Interviewer: The target is an Abi family protein from an Acidimicrobiales bacterium.

Target sequence: MTDQPFEYTDERVAGLIEAMSPTRFATYLAAAGTETAALKLYTWNTAASSAFYGPLQTLEVTLRNAVHGALSTSRGARWFDDGQLLRPAEIRMVGDATQHLHDLGKQPTPGRVVAELSYGFWVALFANAYDTTIWRTDLHKLFTPRVKNRHGLHDTLDRLRTLRNRIAHHEPIFQRKLEDDYRRIRNIVGFLSLPTLAWLDHHSTVPSTISVAPGATTSF

Starting minibinder: MEEVFDRIESRDELSMEQYREFLDRLWRMYDNTTDPAILERIEAASEAIVRKLKRALRDGDLSLDAREWLEFFLESAQGLRDDARAKRRRLAQ

Predicted starting complex, target first:
Amino acid sequence: MTDQPFEYTDERVAGLIEAMSPTRFATYLAAAGTETAALKLYTWNTAASSAFYGPLQTLEVTLRNAVHGALSTSRGARWFDDGQLLRPAEIRMVGDATQHLHDLGKQPTPGRVVAELSYGFWVALFANAYDTTIWRTDLHKLFTPRVKNRHGLHDTLDRLRTLRNRIAHHEPIFQRKLEDDYRRIRNIVGFLSLPTLAWLDHHSTVPSTISVAPGATTSF
Amino acid sequence: MEEVFDRIESRDELSMEQYREFLDRLWRMYDNTTDPAILERIEAASEAIVRKLKRALRDGDLSLDAREWLEFFLESAQGLRDDARAKRRRLAQ
Repeated sequence: MTDQPFEYTDERVAGLIEAMSPTRFATYLAAAGTETAALKLYTWNTAASSAFYGPLQTLEVTLRNAVHGALSTSRGARWFDDGQLLRPAEIRMVGDATQHLHDLGKQPTPGRVVAELSYGFWVALFANAYDTTIWRTDLHKLFTPRVKNRHGLHDTLDRLRTLRNRIAHHEPIFQRKLEDDYRRIRNIVGFLSLPTLAWLDHHSTVPSTISVAPGATTSF
Repeated sequence: MEEVFDRIESRDELSMEQYREFLDRLWRMYDNTTDPAILERIEAASEAIVRKLKRALRDGDLSLDAREWLEFFLESAQGLRDDARAKRRRLAQ
């Protein structure tokens, strides 16, 4: 990183806009008002997206392992193979994960299959379709103290899935209430694991990154 | 067992760690008992926790984080109170 701020000369601004699609740049231009301000907003969006990667990964890994641990204890290490437990969409996701491991020449051990399943698979297990078969029997106990409001928890997890997907697809997030998003990540991680929350709090750059107003000078 | 009930009753205010610890312990006791007398005590302790939480939420100058944690604890405490009451009534039939 240089000691000098990036200089937005006419030539550089034109080149950066050309490198972006007109549709992508137009979103930032509409929000920021001028071409240079739009590029600074794009830079800020990149910094915020980068900062959220660690917290979102922490949430996903923590949730996945807690759910898998509980279901393994109550239903066995290959609980995800039970066609009487899972609905068709989740059965297909397990099948796709297993096929991908096979294509890579890997034995589909429970740990490997679980690692292949997306965040969306784990969020789906909190939906109403699994209220009596998974939530009431296993998942409501994962949070300390015990959670009674499955619907509220599922809604929160699904909103964070949307954030995660926008970041993965390089889409704008600057219009979201990112402070609320971060607080929700922290709170769910804390309900699952206080040591993990302490570790997340120590390492996260989200608070410092998003305390700077969208479009203000920042780095990524 | 008796220590957790005494600690809840002896304090006007609880820390965030204490709310989490006491609710976790009371839920474990709830899971492991069929004794109506113990369930009645769990119900009473949960109600005491509900009152403390409602007071903290009403009177406190709370950050958004602290408010959300206390609201989470309140939901859990209300659920435990109601579940303990229901279990005790079922056992009385």

Designer: All structures and outcomes here are computed predictions, not measurements.

Interviewer: The first step changes the binder's E to D at position 75, in its fourth helix. E75 lies against the target's N149 and hydrogen-bonds to its backbone. What happens?

Designer: The mutation is predicted to strengthen binding, giving a new parent sequence. D75 touches both K148 and N149 and bonds to their backbones, so the shorter side chain probably fits this loop better.

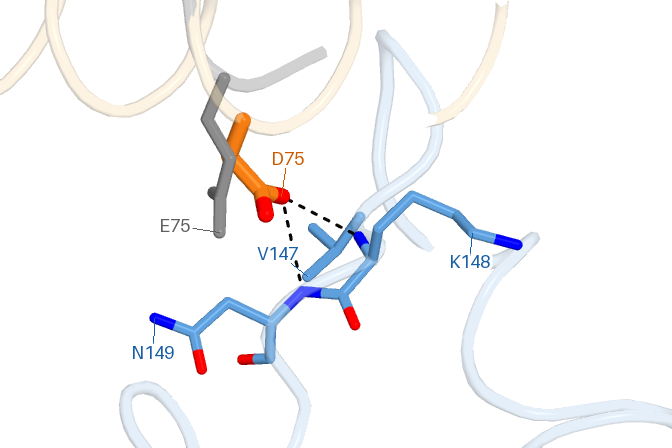
E to D at position 75 beside V147, K148 and N149, with the old side chain gray, the new one orange and target residues blue. Dashes in these pictures mark polar contacts in a single prediction; the discussion ignores those that don't recur across predictions.

Interviewer: Next come D to S at 24, in the second helix against the target's T144, and D to S at 75, which holds that loop.

Designer: A large predicted loss. Both serines only graze the target. Losing the backbone bonds at 75 may matter, though either mutation could be responsible.

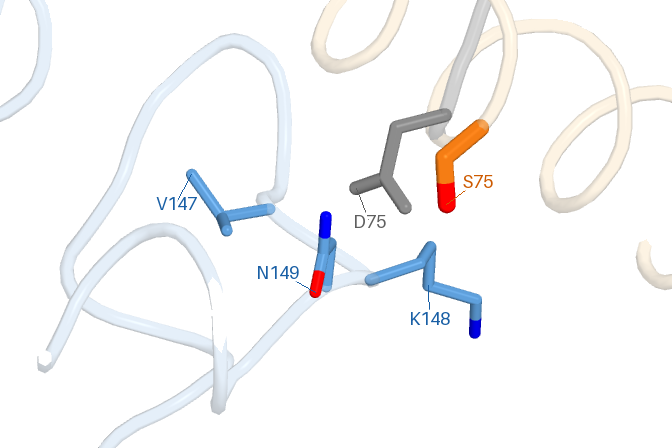
D to S at 75, with the target's V147, K148 and N149.

Interviewer: What about D to E at 65 and F to W at 72? D65 contacts the target's R183, R186 and N187, while F72 rests on T144, P145, V147 and F191.

Designer: This is a better predicted binder and becomes the parent sequence. E65 keeps the R186 salt bridge but drops the N187 hydrogen bond. W72 trades T144 for F143 and bonds to the P145 backbone. A larger ring with an NH donor plausibly suits this hydrophobic patch, although the mutations aren't separated.

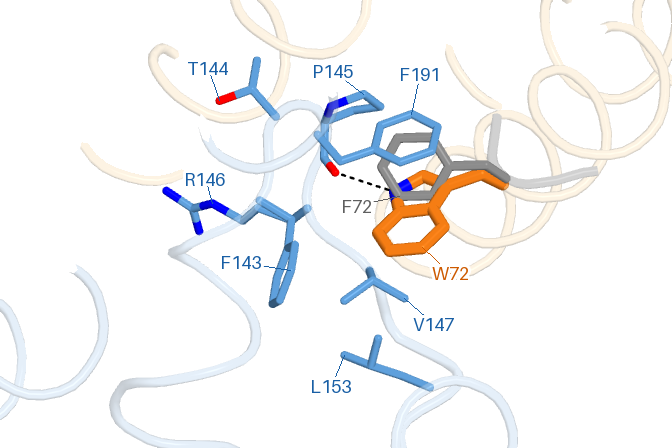
F to W at 72, amid target residues including F143, P145, V147 and F191.

Interviewer: Now R to A at 20 and E to Q at 68. R20 bonds to the target backbone at T144 and G190 and touches L194; E68 pairs with R183 and bonds to N187.

Designer: Predicted binding weakens sharply. A20 makes no lasting contact, and Q68 keeps N187 but loses the salt bridge. Both losses could contribute.

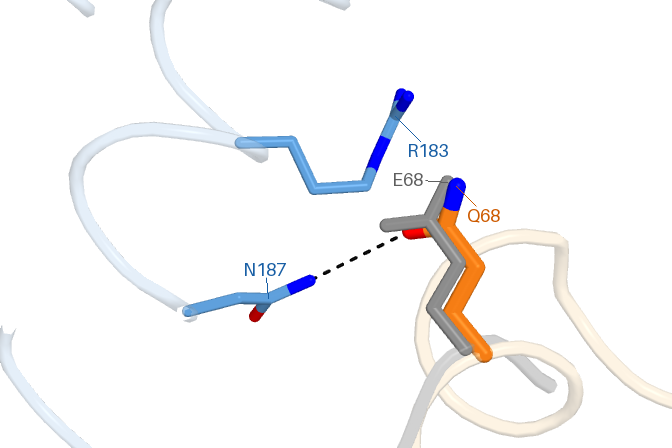
E to Q at 68, with the target's R183 and N187.

Interviewer: And F to Y at 22, which has no stable target contact, with W to N at 72, in the hydrophobic patch?

Designer: That makes a poorer predicted binder. Y22 stays off the interface. N72 bonds to N187 and touches F191 but gives up F143, P145 and V147, the likelier cause.

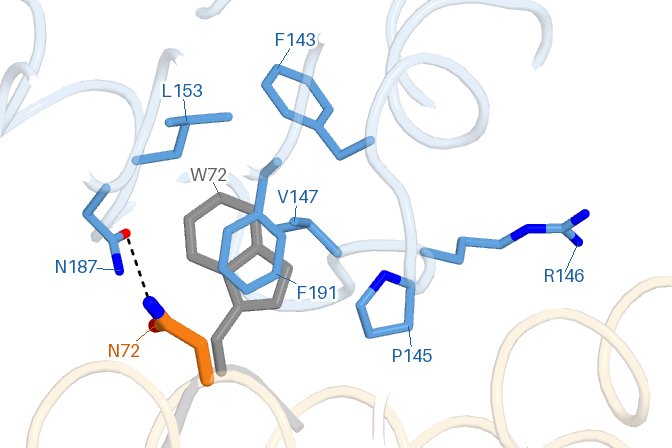
W to N at 72, with target residues including P145, N187 and F191.

Interviewer: Take D to W at 31, which forms a salt bridge with the target's R146, plus W to V at 72, on that same patch.

Designer: The predicted loss is large, and the binder has no reliable placement. Removing the charge pair and shrinking the ring are both plausible causes.

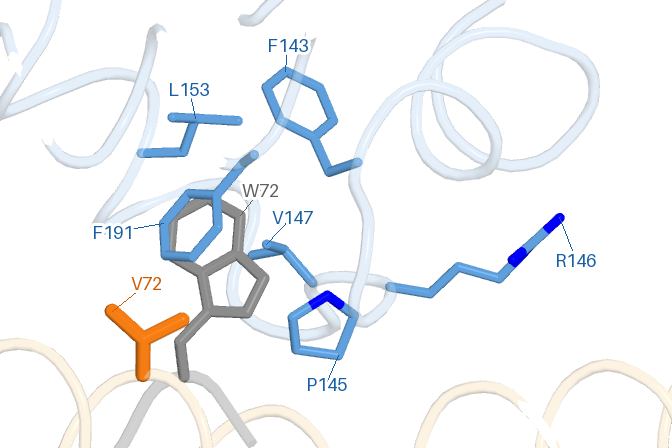
W to V at 72, with target residues including F143, P145 and F191.

Interviewer: How about D to E at 24, against T144, and D to Y at 31, R146's partner?

Designer: It is a much poorer predicted binder. E24 still touches T144, and Y31 hydrogen-bonds to the target's H140 and R146. Those bonds may not make up for the salt bridge, though E24 could share the blame.

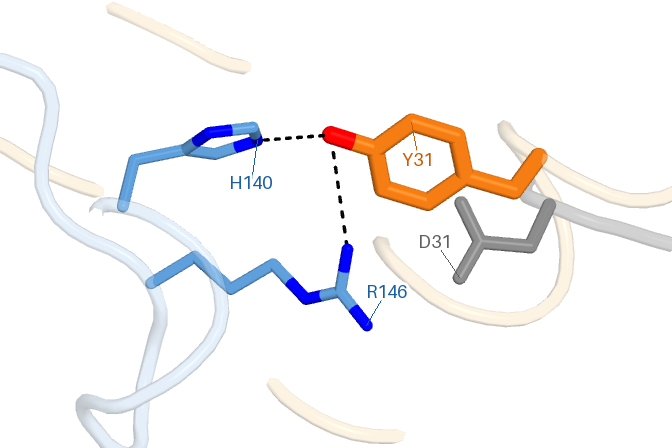
D to Y at 31, with the target's H140 and R146.

Interviewer: Then R to E at 7, in the first helix without lasting target contact, and E to D at 68, which meets R183 and N187.

Designer: A predicted gain, and both mutations enter the parent sequence. D68 keeps the salt bridge and hydrogen bond but no longer packs against R183, while E7 stays off the interface. The contacts don't explain the improvement.

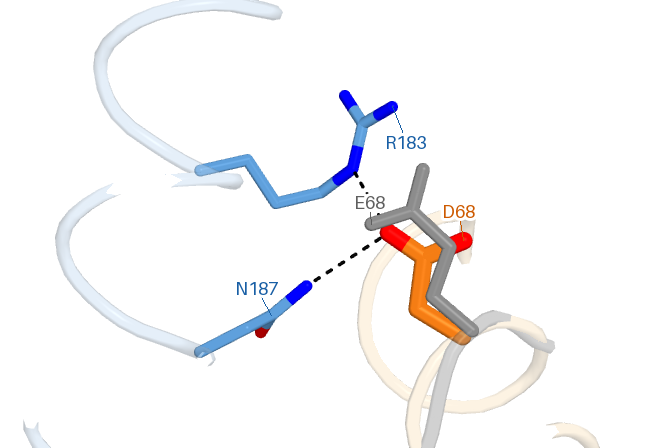
E to D at 68, with the target's R183 and N187.

Interviewer: What of R to L at 20, the link to T144 and G190, with L to I at 64, which leans on the target's R183?

Designer: They are predicted to weaken binding. I64 still meets R183, but L20 only brushes T144, P145 and L194. Leucine's side chain cannot hydrogen-bond, which probably accounts for the decline.

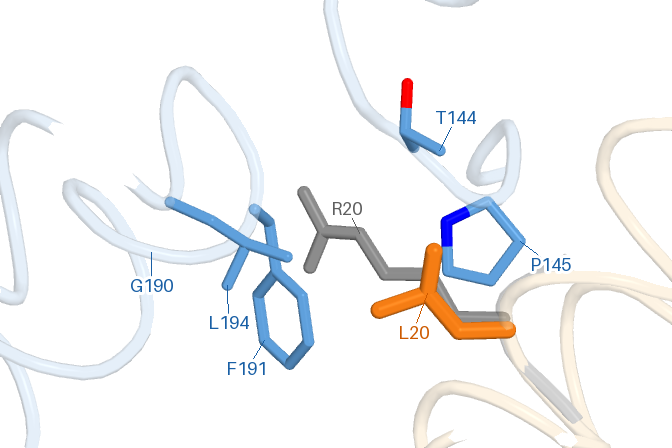
R to L at 20, with target residues including T144, G190 and L194.

Interviewer: Suppose that same R goes to E at position 20, with L to I at 23, which rests on the target's P145.

Designer: Predicted binding falls steeply. I23 keeps P145, but E20 only packs on T144, and the binder's W69 loses the target's L197. A carboxylate cannot donate arginine's hydrogen bonds, a likely part of the problem.

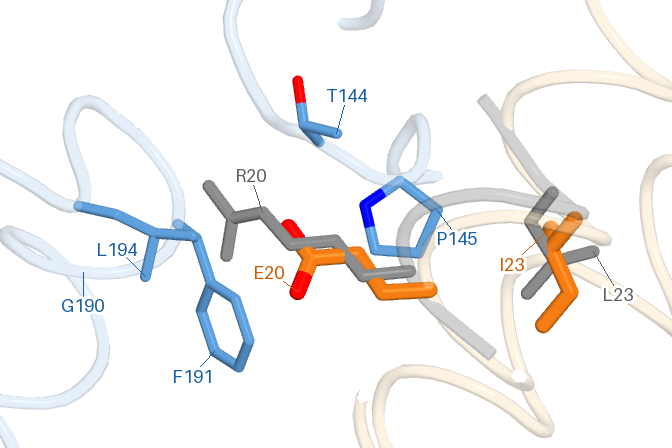
R to E at 20 and L to I at 23, with target residues including T144, P145 and G190.

Interviewer: Next, E to W at 65, R186's partner, and W to K at 72, whose hydrophobic contacts now include L153.

Designer: A far poorer predicted binder, with no trustworthy docking. The pair removes a salt bridge and brings charge to a nonpolar patch; either might be disruptive.

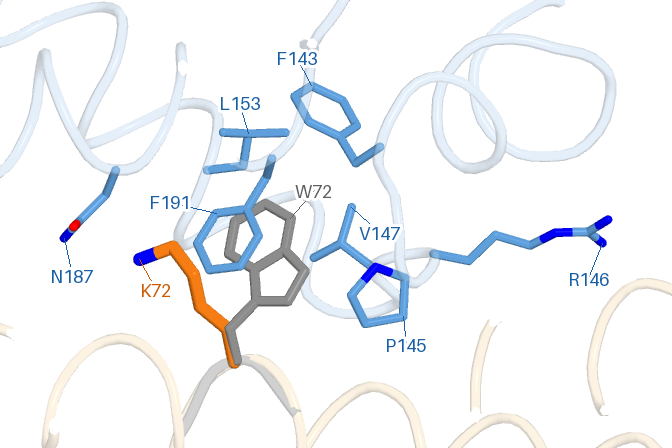
W to K at 72, overlaid on the parent sequence's pose, with target residues including F143, L153 and F191.

Interviewer: And R to D at 20, again the T144 and G190 link, with F to M at 73, which touches P145?

Designer: These are predicted to weaken binding greatly, leaving the complex uncertain. Losing arginine's backbone bonds would fit the other steps at 20, but M73's share is unknown.

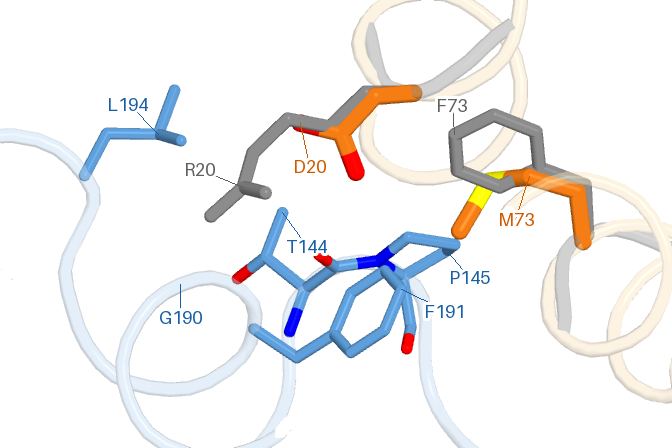
R to D at 20 and F to M at 73, overlaid on the parent sequence's pose, with target residues including T144, P145 and G190.

Interviewer: Consider E to G at 65, paired with R186, and S to L at 76, which touches P145 and bonds to the R146 backbone.

Designer: Another large predicted loss, without a dependable pose. Glycine sheds the charge and may loosen the helix, while leucine lacks serine's hydroxyl and might crowd the loop.

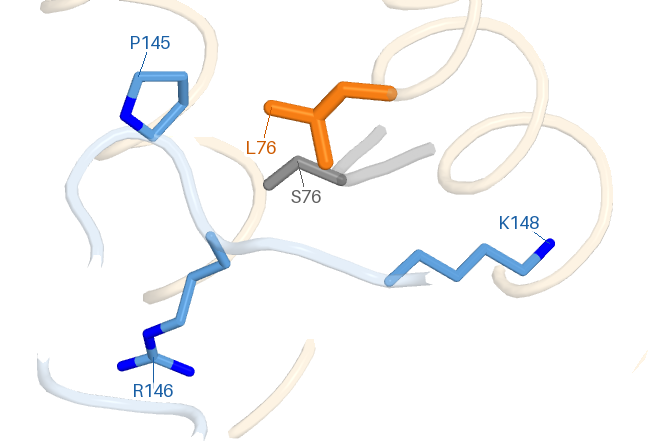
S to L at 76, with the target's P145, R146 and K148.

Interviewer: What does E to R at 65 do alone, where the glutamate meets R183 and R186?

Designer: It is predicted to weaken binding. R65 touches both arginines, and W72 loses L153. Positive charge now sits close to R186, so repulsion replacing attraction is the likely reason.

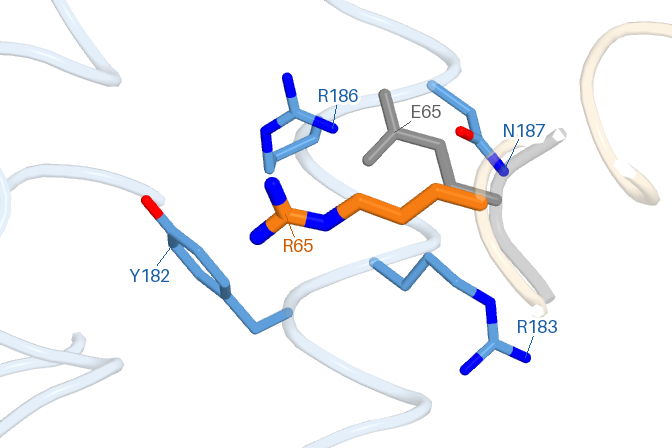
E to R at 65, with the target's Y182, R183, R186 and N187.

Interviewer: Now D to S at 31 and D to Q at 83, which form salt bridges with the target's R146 and K148, respectively.

Designer: The result is a much poorer predicted binder whose position is unresolved. This basic loop probably needs acidic partners, though the step cannot say which matters more.

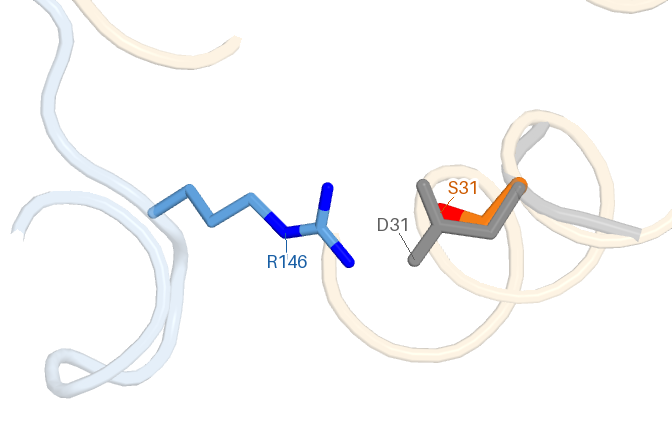
D to S at 31, overlaid on the parent sequence's pose, with the target's R146.

Interviewer: How about D back to E at 68, beside R183 and N187, with F to D at 73, against P145?

Designer: A predicted loss. E68 keeps both partners, while D73 scarcely reaches P145. Lost ring packing may be responsible, but the reversal at 68 could also contribute.

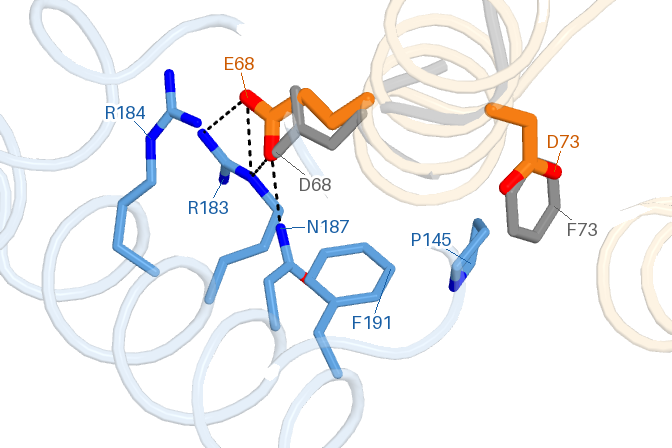
D to E at 68 and F to D at 73, with target residues including P145, R183 and N187.

Interviewer: Which design comes out best overall?

Designer: The parent sequence carrying E7, E65, D68, W72 and D75. It is a far better predicted binder than the start, with a confidently modelled interface.

Final sequence: MEEVFDEIESRDELSMEQYREFLDRLWRMYDNTTDPAILERIEAASEAIVRKLKRALRDGDLSLEARDWLEWFLDSAQGLRDDARAKRRRLAQ

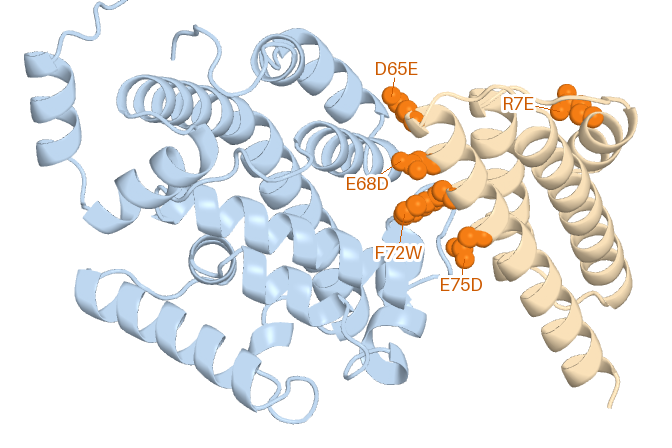
The final complex, with the target pale blue, the binder pale orange and side chains that differ from the start as orange spheres.

Interviewer: What does this target want from a binder?

Designer: The predictions favor tryptophan at binder position 72, covering the target's F143, P145, V147, L153 and F191, with W69 and F73 packing nearby. They favor arginine at 20 for the T144 and G190 backbones, and aspartate at 75 and serine at 76 for the loop backbone from R146 to N149. Acidic residues suit the surrounding positive charges: D31 for R146, D83 for K148, E65 for R186 and D68 for R183.

They disfavor replacing R20, putting small or charged residues at 72, neutralizing those acids, or placing positive charge at 65. Most mutations came in pairs, so the clearest individual evidence is for aspartate over glutamate at 75 and glutamate over arginine at 65.